User: What chemical problem does the UspA domain protein from Nitrosotalea pose for a nanobody?

Target: MFKHIFVPYDGSNYSKHAFQVALEIATKFGSKITLVTCLFRPPEDESFYISEHIKNMDSLKNNAIIDLARLQEIAKVNKISADVHVMSCNSAVEALTTFANSNKVDLIVMGTRGNTGFKPLLLGSVSIGVSQHATCPILLVK

Starting nanobody: QVQLQESGGGLVQAGGSLRLSCAASGSISSDDWVGWYRQAPGKQREFVAISLSLQNVYAGSVKGRFTISRDNAKNTVYLQMNSLEPEDTAVYYCNVDSDYGDYWGQGTQVTVSA

The predicted pose of the binder on its target:
């Protein structure tokens, strides 16, 4: 029974579609949703931009929190409990699969691609990697 | 870069109707999320209605009275507001959340008098 649905979210229309599908499933099964955004760290450069890099990450984190709060309000209107998290990630596949396993997620609903997905491919690298390493069912949404 | 311009606000008596329009300077995809938010004096901006790609979602306080729609050929988003109440008085903001960015209009005032 799908009681805890995990939705990776990166702001792309693919992840928006995944969230909409997750809402429908959660309504049918009485599930809660956990939304996660991974923020990728740029390659570290110790010399010029350490303070600017820190400010950029704080700004990106704040923007992601605001975006996830909108999704949380949409879930609330549909009477679905949604927890939201923003993580700083070196590997999206590793971070998402570790988070899902640690939080006892029983369904992952995610987009086939993300913001940087290469369109001639049917699946992006993150969705392929999560599919290969997840320990629960995964639903890929186009 | 998309620019959004709201129109259709104004003064209306309680029980009346208004139709807000939001013109976008660029294309709105059917996959983009489009929405309306409002902010009353001294309050935080609140969700009113969002057209997701698969469904529309409304705040509980406006459900059944307000209808969001869009005309993608005209790059325009609408909010039909019926059975208006004084508590609906606010500045109404149009929002388009696309793959290219999250865009907001400047707002249009709606005032509902008793």
């Amino acid at each position: 029974m799908f009681k805890h649905i995990f939705v990776p979210y990166d702001g792309s229309n693919y992840s928006k579609h995944a969230f909409q599908v997750a809402l429908e499933i959660a309504t049918k099964f009485g599930s809660k949703i956990t939304l996660v955004t991974c923020l990728f760290r740029p390659p570290e450069d110790e010399s010029f931009y350490i303070s600017e890099h820190i400010k950029n990450m704080d700004s990106l984190k704040n923007n992601a929190i605001i975006d996830l709060a909108r999704l949380q309000e949409i879930a609330k209107v549909n009477k679905i409990s949604a927890d939201v998290h923003v993580m700083s990630c070196n590997s999206a596949v590793e971070a998402l699969t570790t988070f899902a396993n640690s939080n006892k997620v029983d369904l992952i609903v995610m987009g086939t691609r993300g913001n940087t997905g290469f369109k001639p491919l049917l699946l992006g690298s993150v969705s392929i990697g999560v599919s290969q390493h997840a320990t629960c069912p995964i639903l890929l949404v186009k | 870069q998309v620019q959004l311009q709201e129109s259709g606000g104004g003064l209306v008596q309680a029980g009346g109707s208004l139709r807000l329009s939001c013109a976008a300077s660029g294309s709105i995809s059917s996959d983009d999320w489009v929405g309306w938010y409002r902010q009353a004096p001294g309050k935080q901006r609140e969700f009113v209605a969002i057209s997701l790609s698969l469904q529309n979602v409304y705040a509980g306080s406006v459900k059944g009275r307000f209808t969001i729609s869009r005309d993608n050929a005209k790059n325009t988003v609408y909010l039909q507001m019926n059975s208006l109440e004084p508590e609906d008085t606010a500045v109404y903001y149009c929002n388009v959340d696309s793959d290219y960015g999250d865009y907001w209009g400047q707002g249009t005032q709606v005032t509902v008098s008793a």

Model: The site is largely helical and mixes greasy side chains with amides and charges of both signs. A binder must cover the former without stranding the latter. Every structure and binding verdict here is computed, not measured. Numbering is sequential along each chain, not an antibody scheme.

User: The first step mutates the nanobody's serine 53 to glycine and aspartate 99 to tyrosine. Is weaker binding predicted?

Model: Yes, far weaker binding is predicted. Ser53 in CDR2 hydrogen-bonds to target His17 and Gln20, and Asp99 in CDR3 to the target's Asn13 backbone. The variant has no reliable modelled placement, so neither mutation can be singled out.

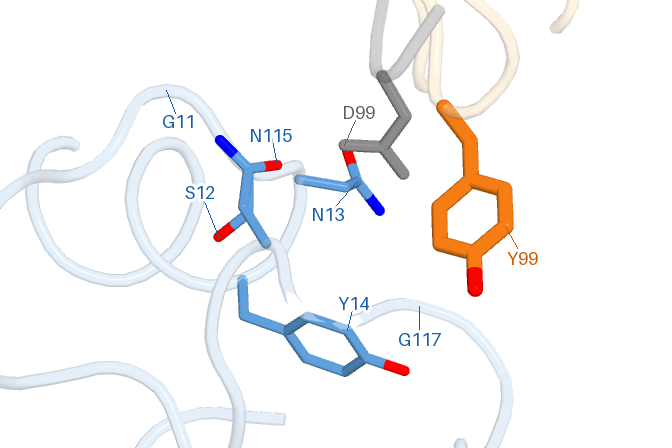
Aspartate 99 to tyrosine near target Ser12 and Asn13, with the old side chain gray, the new orange and target residues blue. Throughout, dashed lines are the polar contacts of just the one model drawn; the text counts only contacts that most of the models share.

User: Is binding preserved, improved or reduced by serine 98 to threonine with aspartate 99 to proline?

Model: Greatly reduced, in the prediction. Ser98 only grazes target Lys16. Proline removes a polar side chain and may constrain CDR3, but the complex is too uncertain to tell.

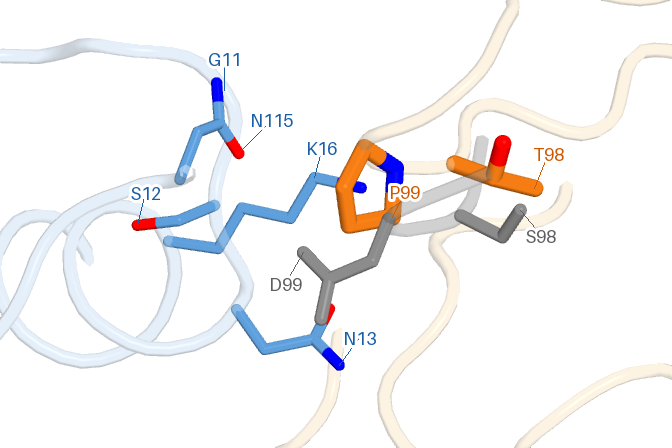
Serine 98 to threonine and aspartate 99 to proline near target Asn13 and Lys16.

User: Claim: serine 53 to threonine with aspartate 97 to phenylalanine leaves binding about equal. True or false?

Model: False; predicted binding improves, and this becomes the incumbent. Thr53 keeps the bonds to target Gln20 but drops His17. In CDR3, Phe97 trades salt bridges with target Lys16 and Arg70 for packing against both and Asp67. Their hydrocarbon stems may suit a ring, though the mutations share the credit.

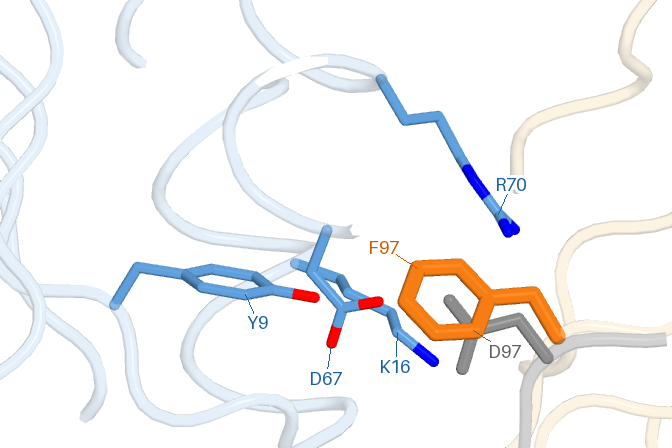
Aspartate 97 to phenylalanine among target Lys16, Asp67 and Arg70.

User: Does aspartate 99 to glutamine make it stickier?

Model: Yes, it is predicted to be stickier and is carried forward. Like aspartate, Gln99 rests against target Ser12 and Asn13 and bonds to the latter's backbone. Binder Asp31 gains hydrogen bonds to target Asn13 and His17, so the longer, neutral side chain may help indirectly.

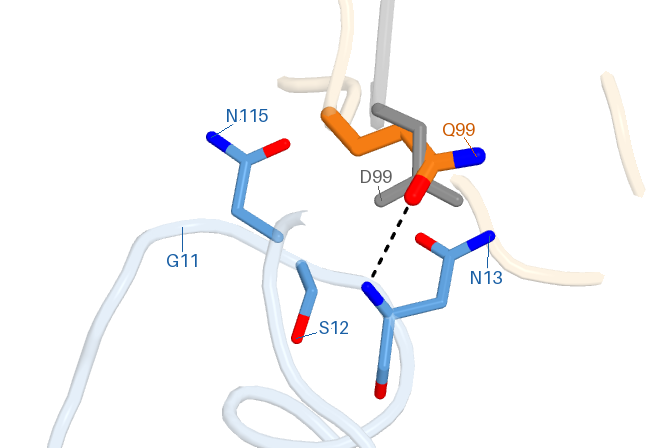
Aspartate 99 to glutamine beside target Ser12 and Asn13.

User: Does leucine 54 to asparagine with phenylalanine 97 to asparagine help, or is it a liability?

Model: It improves predicted binding, and both are kept. In CDR2, Asn54 swaps a backbone bond to target Gln20 for packing there and a hydrogen bond to Glu24. Asn97 bonds to target Lys16 and still lies against Arg70, while binder Trp33 gains a bond to Gln20. Amides plausibly suit these polar surroundings.

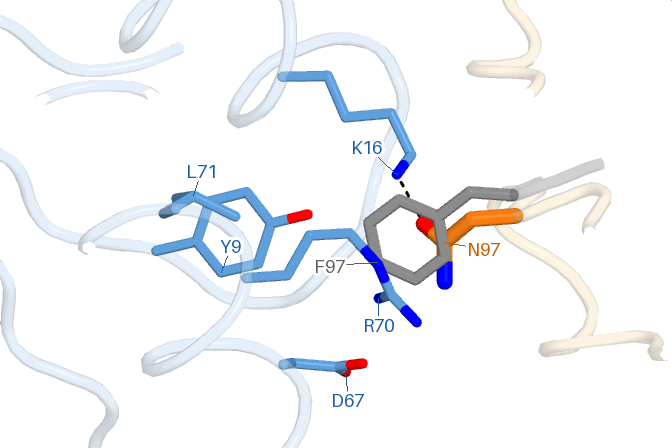
Phenylalanine 97 to asparagine near target Lys16 and Arg70.

User: Is serine 98 to arginine with glutamine 99 to asparagine worth pursuing?

Model: No, it is expected to bind worse. Arg98, like serine, merely brushes the target. Asn99 still bonds to target Asn13 but leaves Ser12, and binder Asp31 loses its Asn13 bond. New contacts from binder Tyr100 to target Asp10 apparently fail to compensate.

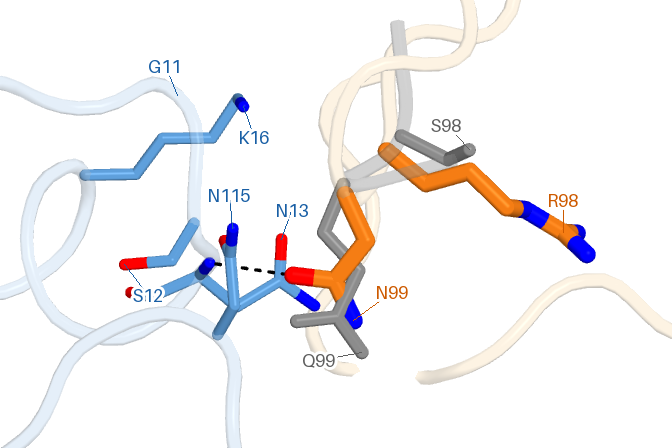
Serine 98 to arginine and glutamine 99 to asparagine near target Ser12, Asn13 and Lys16.

User: Is weaker binding expected from aspartate 31 to tyrosine with asparagine 54 to lysine?

Model: Yes, weaker binding is expected. In CDR1, Tyr31 touches target Asn13 but lacks aspartate's bonds to it and His17. Lys54 loses the bond to target Glu24 and, despite its opposite charge, forms no salt bridge there. Either loss could matter.

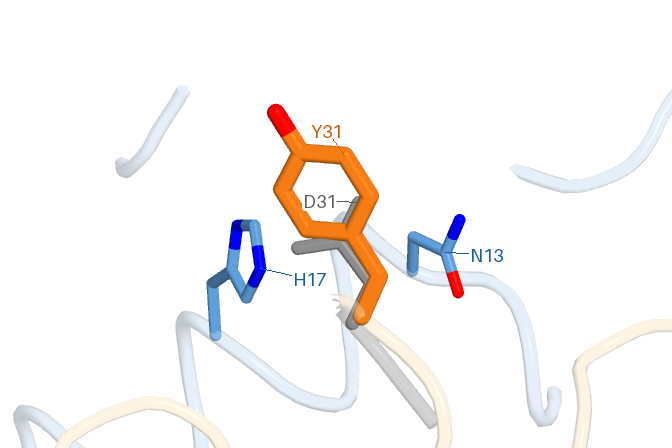
Aspartate 31 to tyrosine beside target Asn13 and His17.

User: Is binding preserved, improved or reduced by threonine 53 to serine with aspartate 102 to asparagine?

Model: Sharply reduced, by prediction. Ser53 retains the bonds to target Gln20. In CDR3, Asn102 escapes a like-charge neighbor, target Asp67, but reduces the Arg70 salt bridge to a hydrogen bond. That lost charge pairing is a plausible cause, though it is not isolated.

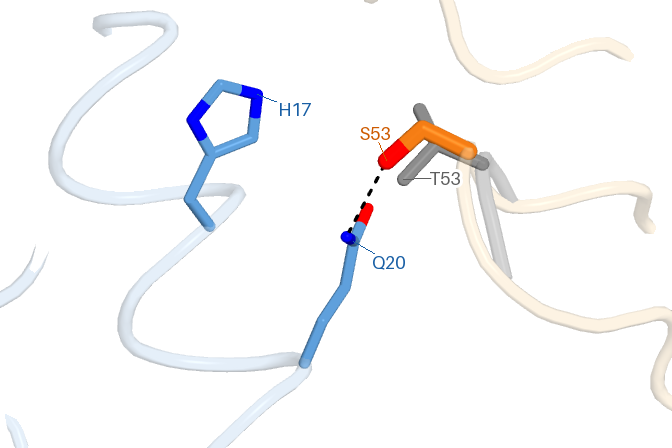
Threonine 53 to serine near target His17 and Gln20.

User: Claim: valine 57 to isoleucine with glutamine 99 to leucine matches the incumbent. True or false?

Model: False; it is modelled to bind far worse. Ile57 in CDR2 meets target Val77 just as valine does. Leu99 has no side-chain group to bond with the target's Asn13 backbone and only skims that loop region, making it the likelier cause.

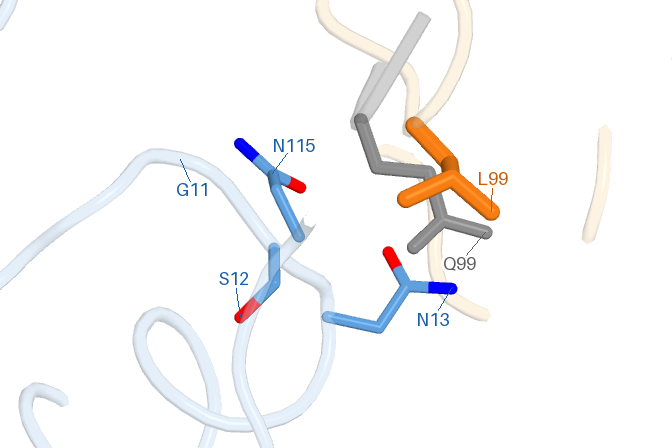
Glutamine 99 to leucine near target Ser12, Asn13 and Asn115.

User: Does threonine 53 to aspartate with glutamine 55 to glycine make it stickier?

Model: No, less sticky in the prediction. Asp53 still bonds to target Gln20, but no longer through its backbone. Gly55 gives up faint CDR2 contacts with target Leu23 and Asn78, and binder Asp31 loses its His17 bond. The loop may sit less snugly.

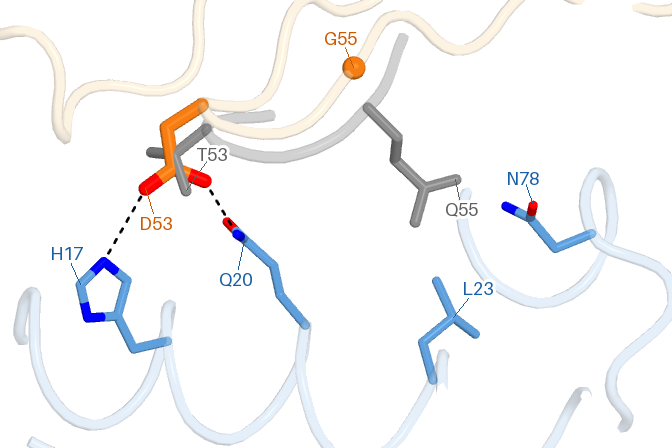
Threonine 53 to aspartate and glutamine 55 to glycine near target Gln20, Leu23 and Asn78.

User: Is threonine 53 to serine with asparagine 54 to proline a help or a liability?

Model: A predicted liability. Ser53 now scarcely reaches target Gln20, and Pro54 loses steady contact altogether, although binder Leu52 and Gln55 pick up bonds to Gln20 and Glu24. Serine holds Gln20 in the other variants, so proline probably reshapes the loop.

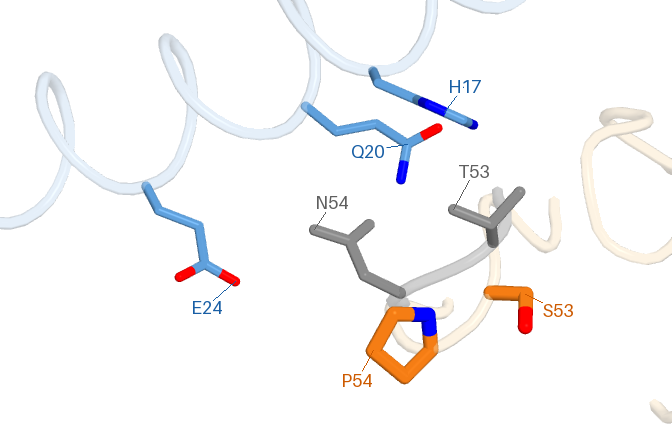
Threonine 53 to serine and asparagine 54 to proline near target Gln20 and Glu24.

User: Is leucine 52 to phenylalanine with alanine 59 to valine worth pursuing?

Model: No, much worse binding is expected. Phe52 keeps leucine's contacts with target Gln20 and Ile74, and Val59 just reaches Val77. However, binder Thr53 loses its bonds to Gln20 and Asn54 its packing there, suggesting that added bulk displaces CDR2.

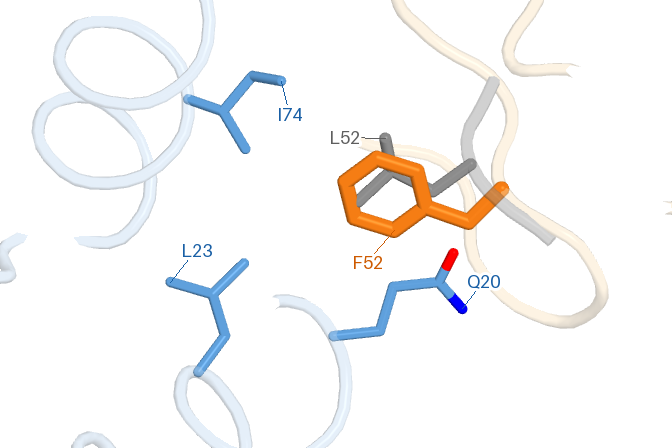
Leucine 52 to phenylalanine near target Gln20, Leu23 and Ile74.

User: Is weaker binding predicted for tryptophan 33 to serine with isoleucine 50 to tyrosine?

Model: Yes, drastically weaker binding is predicted. Trp33 in CDR1 spans target Lys16, Phe19, Gln20, Leu71 and Ile74, while Ile50 in CDR2 lies against Arg70 and Ile74. No dependable complex emerges, plausibly because this hydrophobic center is disrupted.

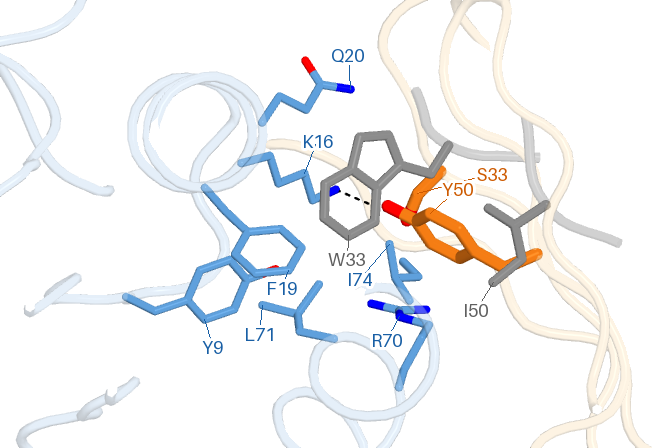
Tryptophan 33 to serine and isoleucine 50 to tyrosine near target Phe19, Leu71 and Ile74.

User: Is binding preserved, improved or reduced by asparagine 54 to tyrosine?

Model: Predicted binding is preserved, and the incumbent stays. Tyr54 forfeits the bond to target Glu24 but lies against His17 and Gln20, bonding to the latter through its backbone. The exchange appears roughly even.

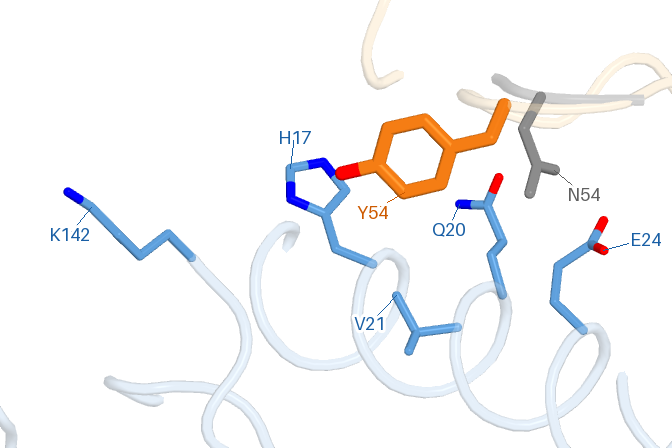
Asparagine 54 to tyrosine near target His17, Gln20 and Glu24.

User: Claim: asparagine 97 to lysine binds about as well as the incumbent. True or false?

Model: False; computed binding is far worse. Lys97 forms a salt bridge with target Asp67 but puts positive charge beside Arg70. Binder Asp31 and Gln99 lose bonds to target Asn13, and Trp33 leaves Ile74. Repulsion and length may together unsettle the interface.

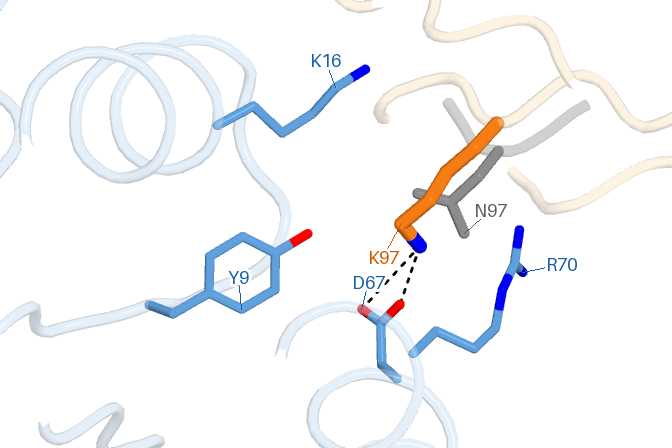
Asparagine 97 to lysine among target Lys16, Asp67 and Arg70.

User: Which design comes out best, and what does this target want?

Model: The incumbent carrying Thr53, Asn54, Asn97 and Gln99 has a confidently modelled interface and far better predicted binding than the start.

Final nanobody: QVQLQESGGGLVQAGGSLRLSCAASGSISSDDWVGWYRQAPGKQREFVAISLTNQNVYAGSVKGRFTISRDNAKNTVYLQMNSLEPEDTAVYYCNVNSQYGDYWGQGTQVTVSA

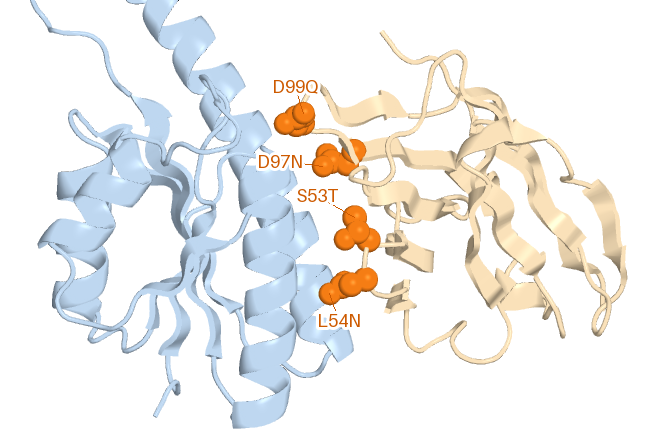
The final complex, target pale blue and binder pale orange, with side chains that differ from the start as orange spheres.

The predictions favor a hydrophobic center, with binder Trp33, Ile50 and Leu52 around target Ile74, and Phe47 and Val57 on Val77. Around it they favor polar partners: binder Asp31 and Gln99 for target Asn13, Thr53 for Gln20, neutral Asn97 for Lys16, and acidic Asp102 for Arg70. Position 54 accepts asparagine or tyrosine.

They disfavor lysine at 97 most directly. On evidence from paired mutations only, they also disfavor shrinking Trp33, enlarging Leu52, neutralizing Asp102, proline at 54 or 99, and leucine or tyrosine at 99.